Q: What is the target?

A: It is the PRC barrel domain of ribosome maturation factor RimM, from Xanthomonas campestris pv. campestris. The site spans strands and loops, mixing hydrophobic side chains with small polar and acidic ones.

Q: The target sequence is: PDEYYWVDLEGLQVETVEGVKLGTVSHLFSTGSNDVVVVRGDRERMIPFVLPEYVKSVDFEANLIVVDWDPDF

The starting binder, a nanobody, is: QWQLVESGGGLVQAGGSLRLSCTASGFTSSDPMWGWYRQTAGNEREWVAFILSDGYTYYADSVKGRFTISRDNAKNTVYLQMNSLKPEDTAVYYCAAKESPGGSKAHWGQGTPVTVSS

Backbone model:
Amino acid sequence: PDEYYWVDLEGLQVETVEGVKLGTVSHLFSTGSNDVVVVRGDRERMIPFVLPEYVKSVDFEANLIVVDWDPDF
Amino acid sequence: QWQLVESGGGLVQAGGSLRLSCTASGFTSSDPMWGWYRQTAGNEREWVAFILSDGYTYYADSVKGRFTISRDNAKNTVYLQMNSLKPEDTAVYYCAAKESPGGSKAHWGQGTPVTVSS
């Protein structure tokens, strides 16, 4: 139920739970069993694609991913 | 309040090894996510590795196979074992930690310089 195709995630907006815009999904990569979302904004950020701990929601209607992330991390 | 202190940096010849340590004090009961970053002058910090609260690890492609992140929860310490060092690994290395979950701010160390000479 939480399975996502990588191509569907590319280009989605990414914001923190506090509403800070981090940019858009550039691509994902995997190290076997886990994925990392690469978010391109003022700089690249590497966010573990782990629900619900770090990725809180993926909303294709709103074109938005919400993450529990500090913009400085 | 969290305070993170890195140690273990220094000068090393290419092909050599170093082990960095980062110890947190003022830490609460939650298990953090730890990260290592590095930075050269005039550039943005570059991500090196994560270790999540459940112990799972992630690495940048440039260090994969050469660096290992690990932790000792009893000592509130994260490590970075750096093997097969290259001159391009020269940087100031920073540890960082974020409480998970809950949107807590990240906390950063002061950095430990690593120089890899050829």

How are changes judged?

A: All structures and binding effects are computed, with nothing measured. Each candidate is compared with the incumbent, the best design so far. Numbering runs sequentially along each chain, without an antibody scheme.

Q: What is the predicted consequence of L52→F in CDR2 and K98→V in CDR3?

A: Improvement, so this becomes the incumbent. The binder shifts, and position 52 trades target P48 and Y54 for F29, T31, V36 and M46, a mostly hydrophobic patch that plausibly suits a ring. Position 98 keeps target F73 but loses W69. Neither change can be credited alone.

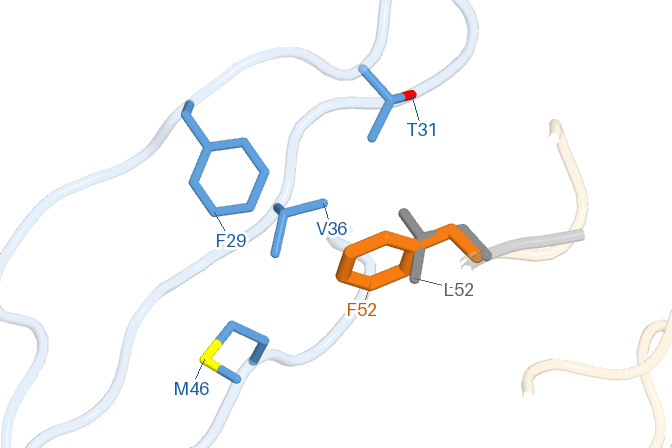
L52→F by target F29, T31, V36 and M46, with the old binder overlaid on the new pose, old side chain gray, new orange and target blue. Only one of the repeated predictions is pictured each time, with dashes for its possible hydrogen bonds; only those that persist from model to model count as bonds in the text.

Q: What do M33→S, S104→N and K105→M do to predicted affinity?

A: They reduce it sharply, leaving no reliable pose. In the incumbent, CDR1's M33 rests against target P48, Y54 and W69, S104 meets target Y54 and D70, and K105 only grazes that aspartate. Serine may be too small to replace the methionine.

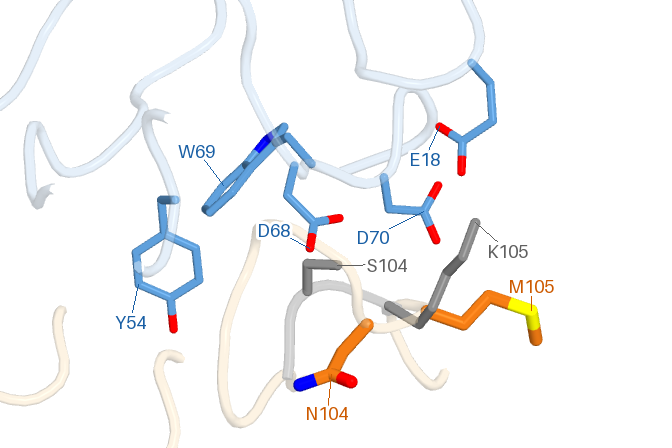
S104→N and K105→M, overlaid on the earlier pose, near target Y54, D68, W69 and D70.

Q: Do F52→L, V98→K and S104→G improve binding, or are they a liability?

A: They are a predicted liability. The pose shifts, leucine returns to target P48 and Y54, and binder D54 loses its hydrogen bonds to target T31 and S33. Position 104 also gives up its backbone bond to target D70. The incumbent stays.

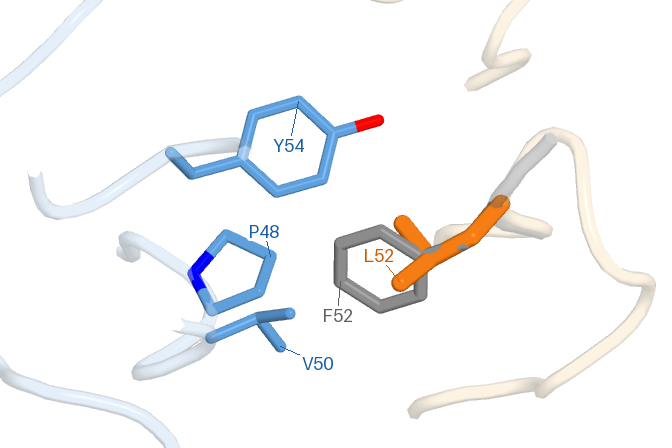
F52→L, with the old binder overlaid on the new pose, near target P48, V50 and Y54.

Q: How would you sum up Y56→G, V98→M and A106→G?

A: A predicted improvement, and all are carried forward. M98 reaches target W69 as well as F73, as a long, flexible side chain might among aromatic rings. The glycines give up packing, on target F29 and T31 at 56 and on target D70 and F73 at 106, but the backbone bond to D70 survives.

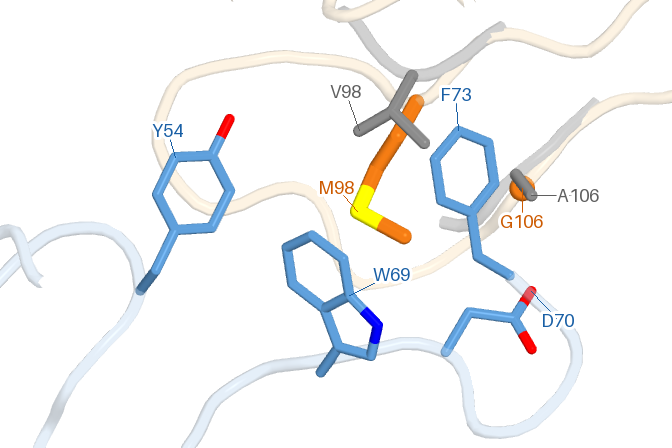
V98→M and A106→G beside target W69, D70 and F73.

Q: What happens to affinity with G56→N and S104→W?

A: It is predicted to fall steeply. N56 gains a hydrogen bond to target S33, and position 104 extends from target D68 to E53 and Y54. But the binder shifts, pulling its M33 off target P48 and F73, and its F50 off F73 too. The new contacts seem to cost more valuable hydrophobic ones.

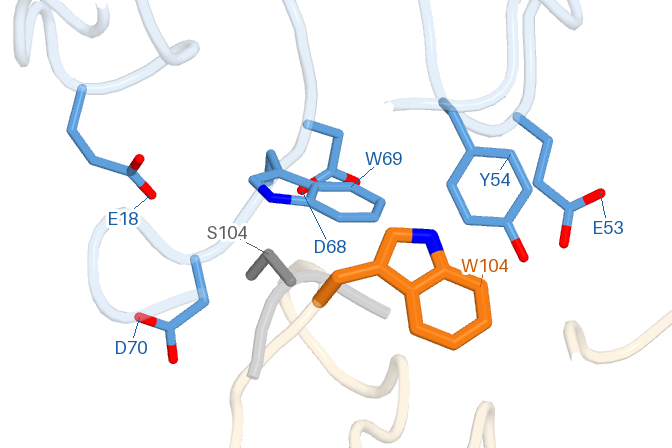
S104→W among target E53, Y54, D68 and W69.

Q: Do D54→K, A97→V, M98→V and G102→S help or hurt?

A: They hurt predicted binding badly, and no dependable pose emerges. The incumbent's A97 and G102 hardly reach the target, whereas D54 hydrogen-bonds to target T31 and N34, and M98 lies against target W69 and F73. Disturbing those closer contacts is the likelier cause.

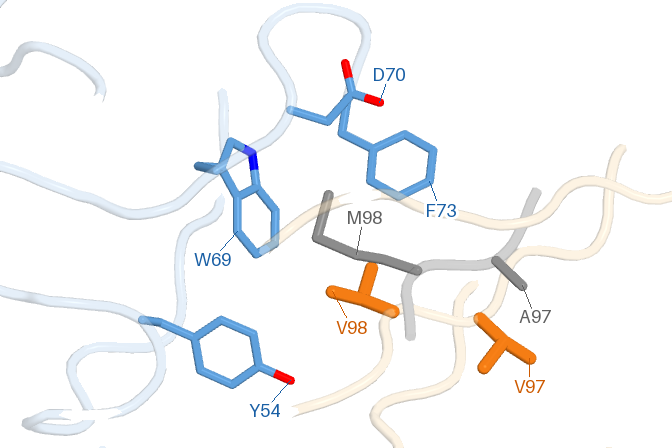
M98→V and A97→V near target W69, D70 and F73.

Q: What is the short verdict on S30→N, Y58→R, M98→K and K105→R?

A: A decline in modelled binding. Position 30 stays clear of the target, 58 still meets target F29 and M46, 98 keeps target W69 and F73, and 105 still skims target D70. Binder M33 loses target P48. The contacts explain little, though charges at 58 and 98 may suit their hydrophobic neighbours poorly.

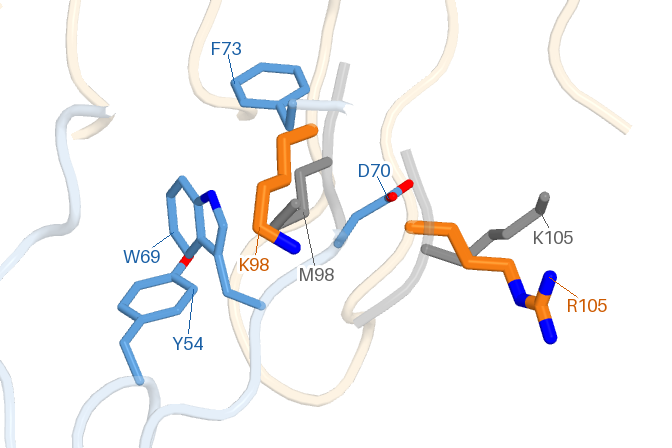
M98→K and K105→R beside target W69, D70 and F73.

Q: How does affinity respond to M33→E, D54→S, Y58→M and P101→R?

A: It rises in the prediction, making this candidate the incumbent. M58 adds target V36 to F29 and M46, perhaps fitting that patch better than a rigid tyrosine. E33 exchanges hydrophobic contacts for packing and a hydrogen bond with target Y54. S54 keeps a bond to target N34, while position 101 leaves target E53. Framework W47 also gains a bond to target E44.

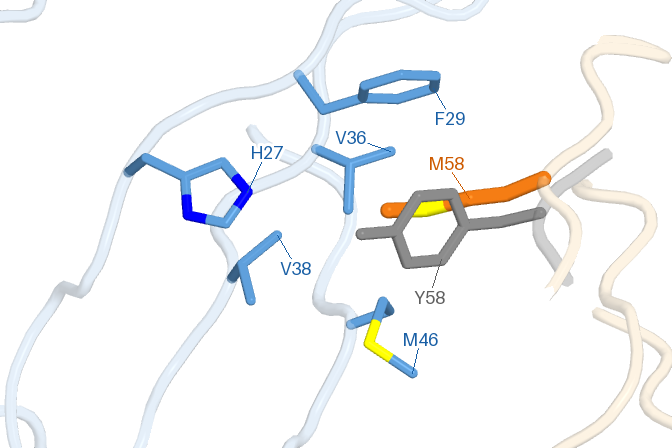
Y58→M against target F29, V36 and M46.

Q: Are F52→D, G56→N, M98→G and G106→D an asset or a liability?

A: A severe predicted liability, with no trustworthy pose. The candidate removes the ring lying on target T31, N34, V36 and P48, and the methionine covering target W69 and F73. It also adds an acid at 106, whose backbone bonds to target D70. Lost packing and repulsion could both contribute.

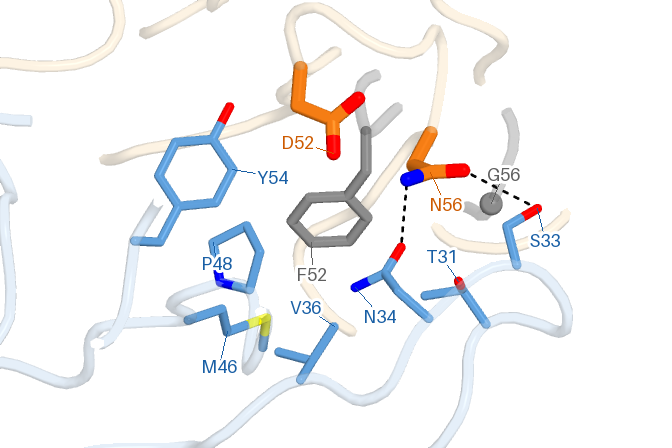
F52→D and G56→N near target T31, N34, V36 and P48.

Q: In brief, what follows from P32→I, S100→A, G102→P and S104→K?

A: Improvement in computed binding, giving a new incumbent. S104 already hydrogen-bonds to target D68, but lysine adds a salt bridge there, lies along target Y54 and bonds to the backbone of target E53. Its charge seems suited to this acidic edge, though its effect is not isolated. I32 makes no lasting contact, A100 eases off target Y54, and P102 just brushes target D68.

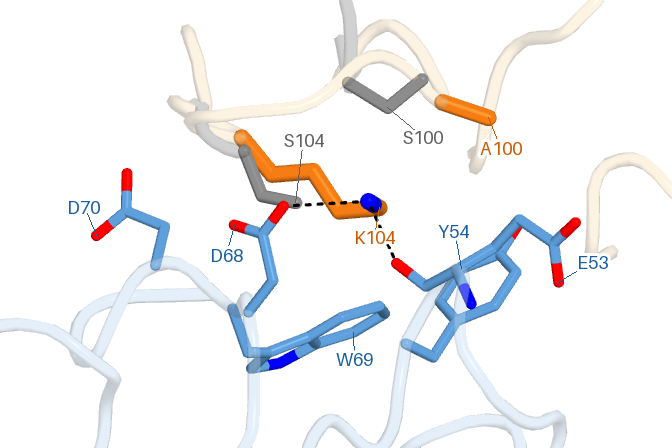
S104→K and S100→A among target E53, Y54, D68 and W69.

Q: What do S54→N and A100→D do to affinity?

A: They greatly reduce predicted affinity. Position 54 loses its hydrogen bond to target N34 and now only skims that loop. D100 puts a negative charge near target E53, where repulsion is likely. Elsewhere, binder E33 loses target F73.

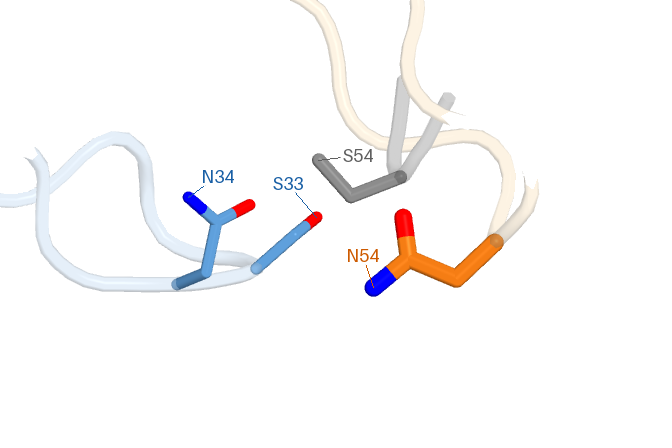
S54→N beside target S33 and N34.

Q: Do S54→D, M98→K and K104→S strengthen binding or weaken it?

A: They are expected to weaken it greatly. D54 still bonds to target N34, but K98 loses target W69. S104 forfeits the salt bridge to target D68 and the surrounding contacts, merely grazing D70. All these residues appear in earlier incumbents, so their worth may depend on their neighbours.

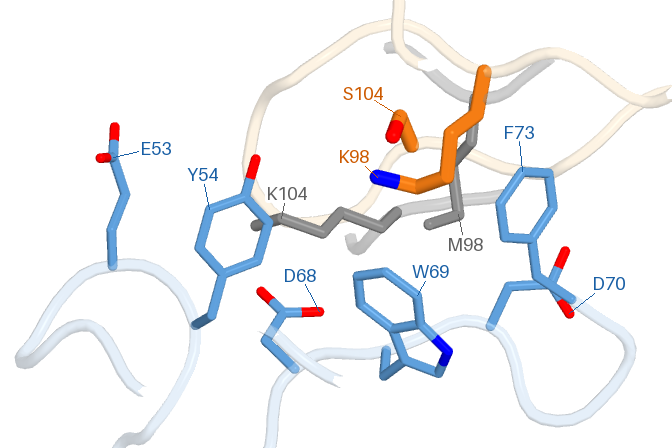
K104→S and M98→K near target Y54, D68, W69 and F73.

Q: How would you describe the effect of F52→Y, A96→Y and M98→K?

A: A large predicted decline, without a credible pose. The incumbent's F52 sits on target T31, V36, M46 and P48, while its A96 and M98 both meet target F73. An added hydroxyl, a bulky ring or a charge could each upset this largely nonpolar packing.

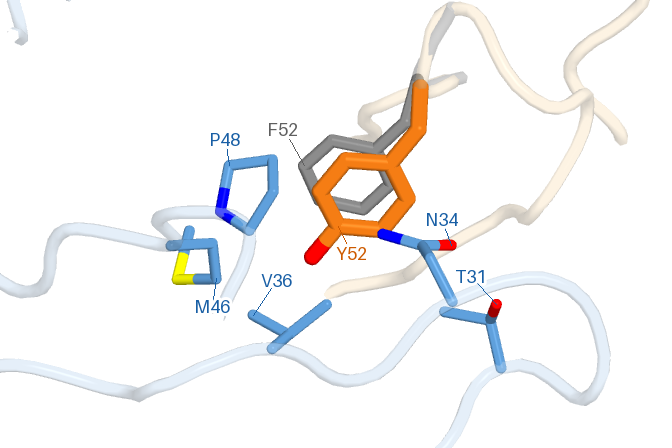
F52→Y, overlaid on the earlier pose, by target T31, V36, M46 and P48.

Q: Where does affinity go with G35→R, S54→I, G56→H and R101→H?

A: Far down in the prediction, and the candidate cannot be placed reliably. Binder G35 lies just within reach of target F73, and G56 of target T31, S33 and N34, so large replacements may crowd them. Isoleucine also lacks serine's hydrogen-bonding hydroxyl. R101 has only a faint contact with target D68 to lose.

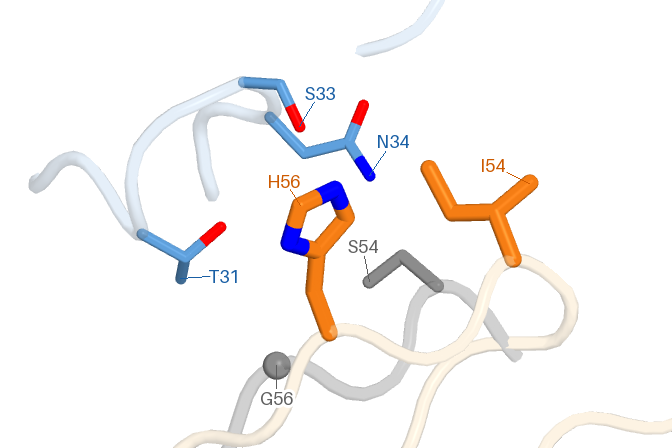
G56→H and S54→I beside target T31, S33 and N34.

Q: Are E33→R, S54→D, R101→P and K104→S a benefit or a cost?

A: A heavy cost to predicted binding, with the pose left uncertain. They reverse the charge of the residue that bonds to target Y54 and touches W69 and F73, and remove the lysine paired with target D68. Either might matter, but their effects cannot be separated from the rest.

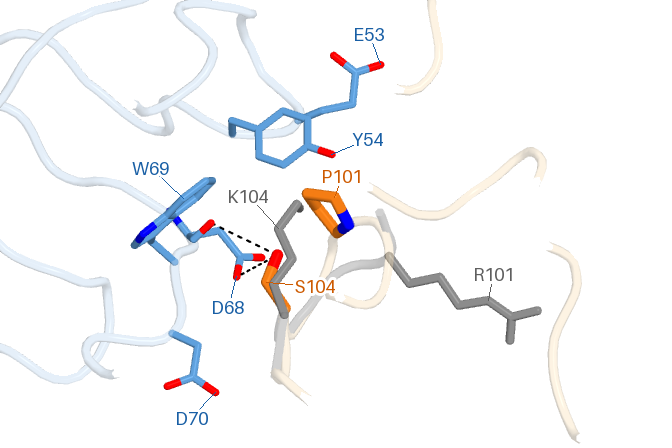
K104→S and R101→P near target E53, Y54 and D68.

Q: What is the verdict on G35→A, S53→N, G55→V and A100→L?

A: A steep decline in modelled binding. Faint contacts become firmer: A35 with target F73, V55 with the target region around T31 and N34, and L100 with target Y54. Yet position 53 loses its bond to target Y54, W47 its bond to target E44, and E33 its packing on target Y54 and F73. Added bulk apparently displaces more useful interactions.

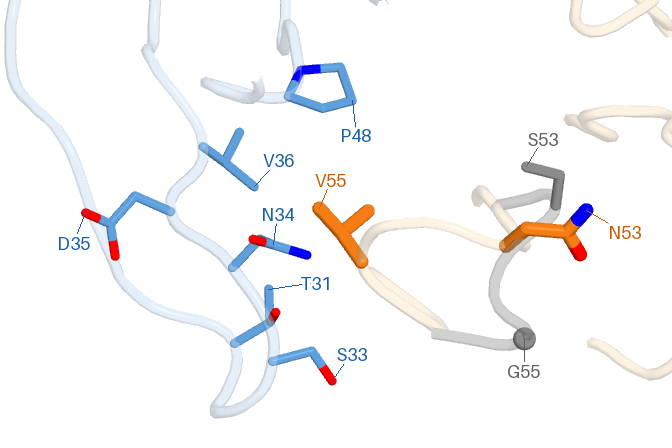
G55→V and S53→N, with the old binder overlaid on the new pose, near target T31, N34, V36 and P48.

Q: What do S54→G and A96→L do to affinity?

A: They are predicted to cut it sharply, and no convincing pose remains. Glycine removes the side chain nestled against target S33 and N34, while leucine may be too large for alanine's place against target F73.

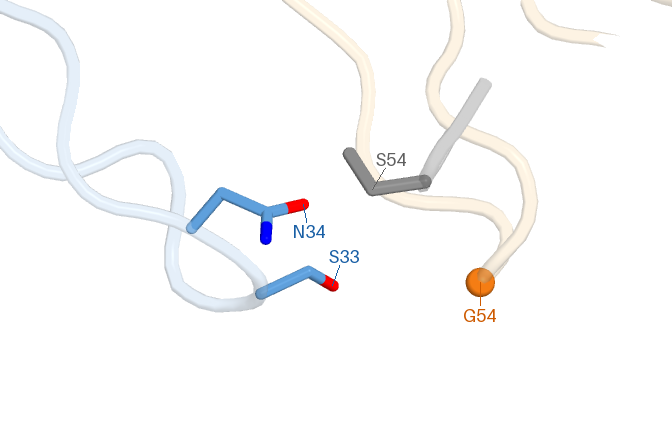
S54→G beside target S33 and N34.

Q: Which design comes out best overall?

A: The incumbent carrying P32→I, M33→E, L52→F, D54→S, Y56→G, Y58→M, K98→M, S100→A, P101→R, G102→P, S104→K and A106→G. It is predicted to bind far better than the start, with a confidently modelled interface.

Its sequence is: QWQLVESGGGLVQAGGSLRLSCTASGFTSSDIEWGWYRQTAGNEREWVAFIFSSGGTMYADSVKGRFTISRDNAKNTVYLQMNSLKPEDTAVYYCAAMEARPGKKGHWGQGTPVTVSS

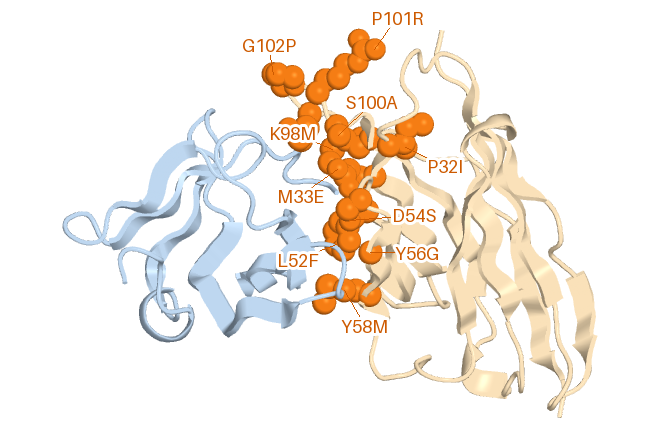
The whole final complex, with the target pale blue, the binder pale orange and side chains that differ from the start as orange spheres.

Q: What does this target want from a binder?

A: The predictions favor nonpolar cover for its hydrophobic patches. Binder F52 and M58, supported by W47 and F50, cover target F29, V36, M46 and P48. A flexible M98 spans target W69 and F73, with small A96 and framework W108 also against F73.

Around these, they favor well-placed polar groups: E33 and S53 bonding to target Y54, a small S54 to target N34, a long, positive K104 to target D68, and the backbones of G103 and G106 to target D68 and D70.

They disfavor charge at binder 52, 58 or 98, an acid at 100, extra bulk at 35, 55, 56 or 96, and replacing S54 or K104. Because the changes come in groups, each single-position preference remains an inference.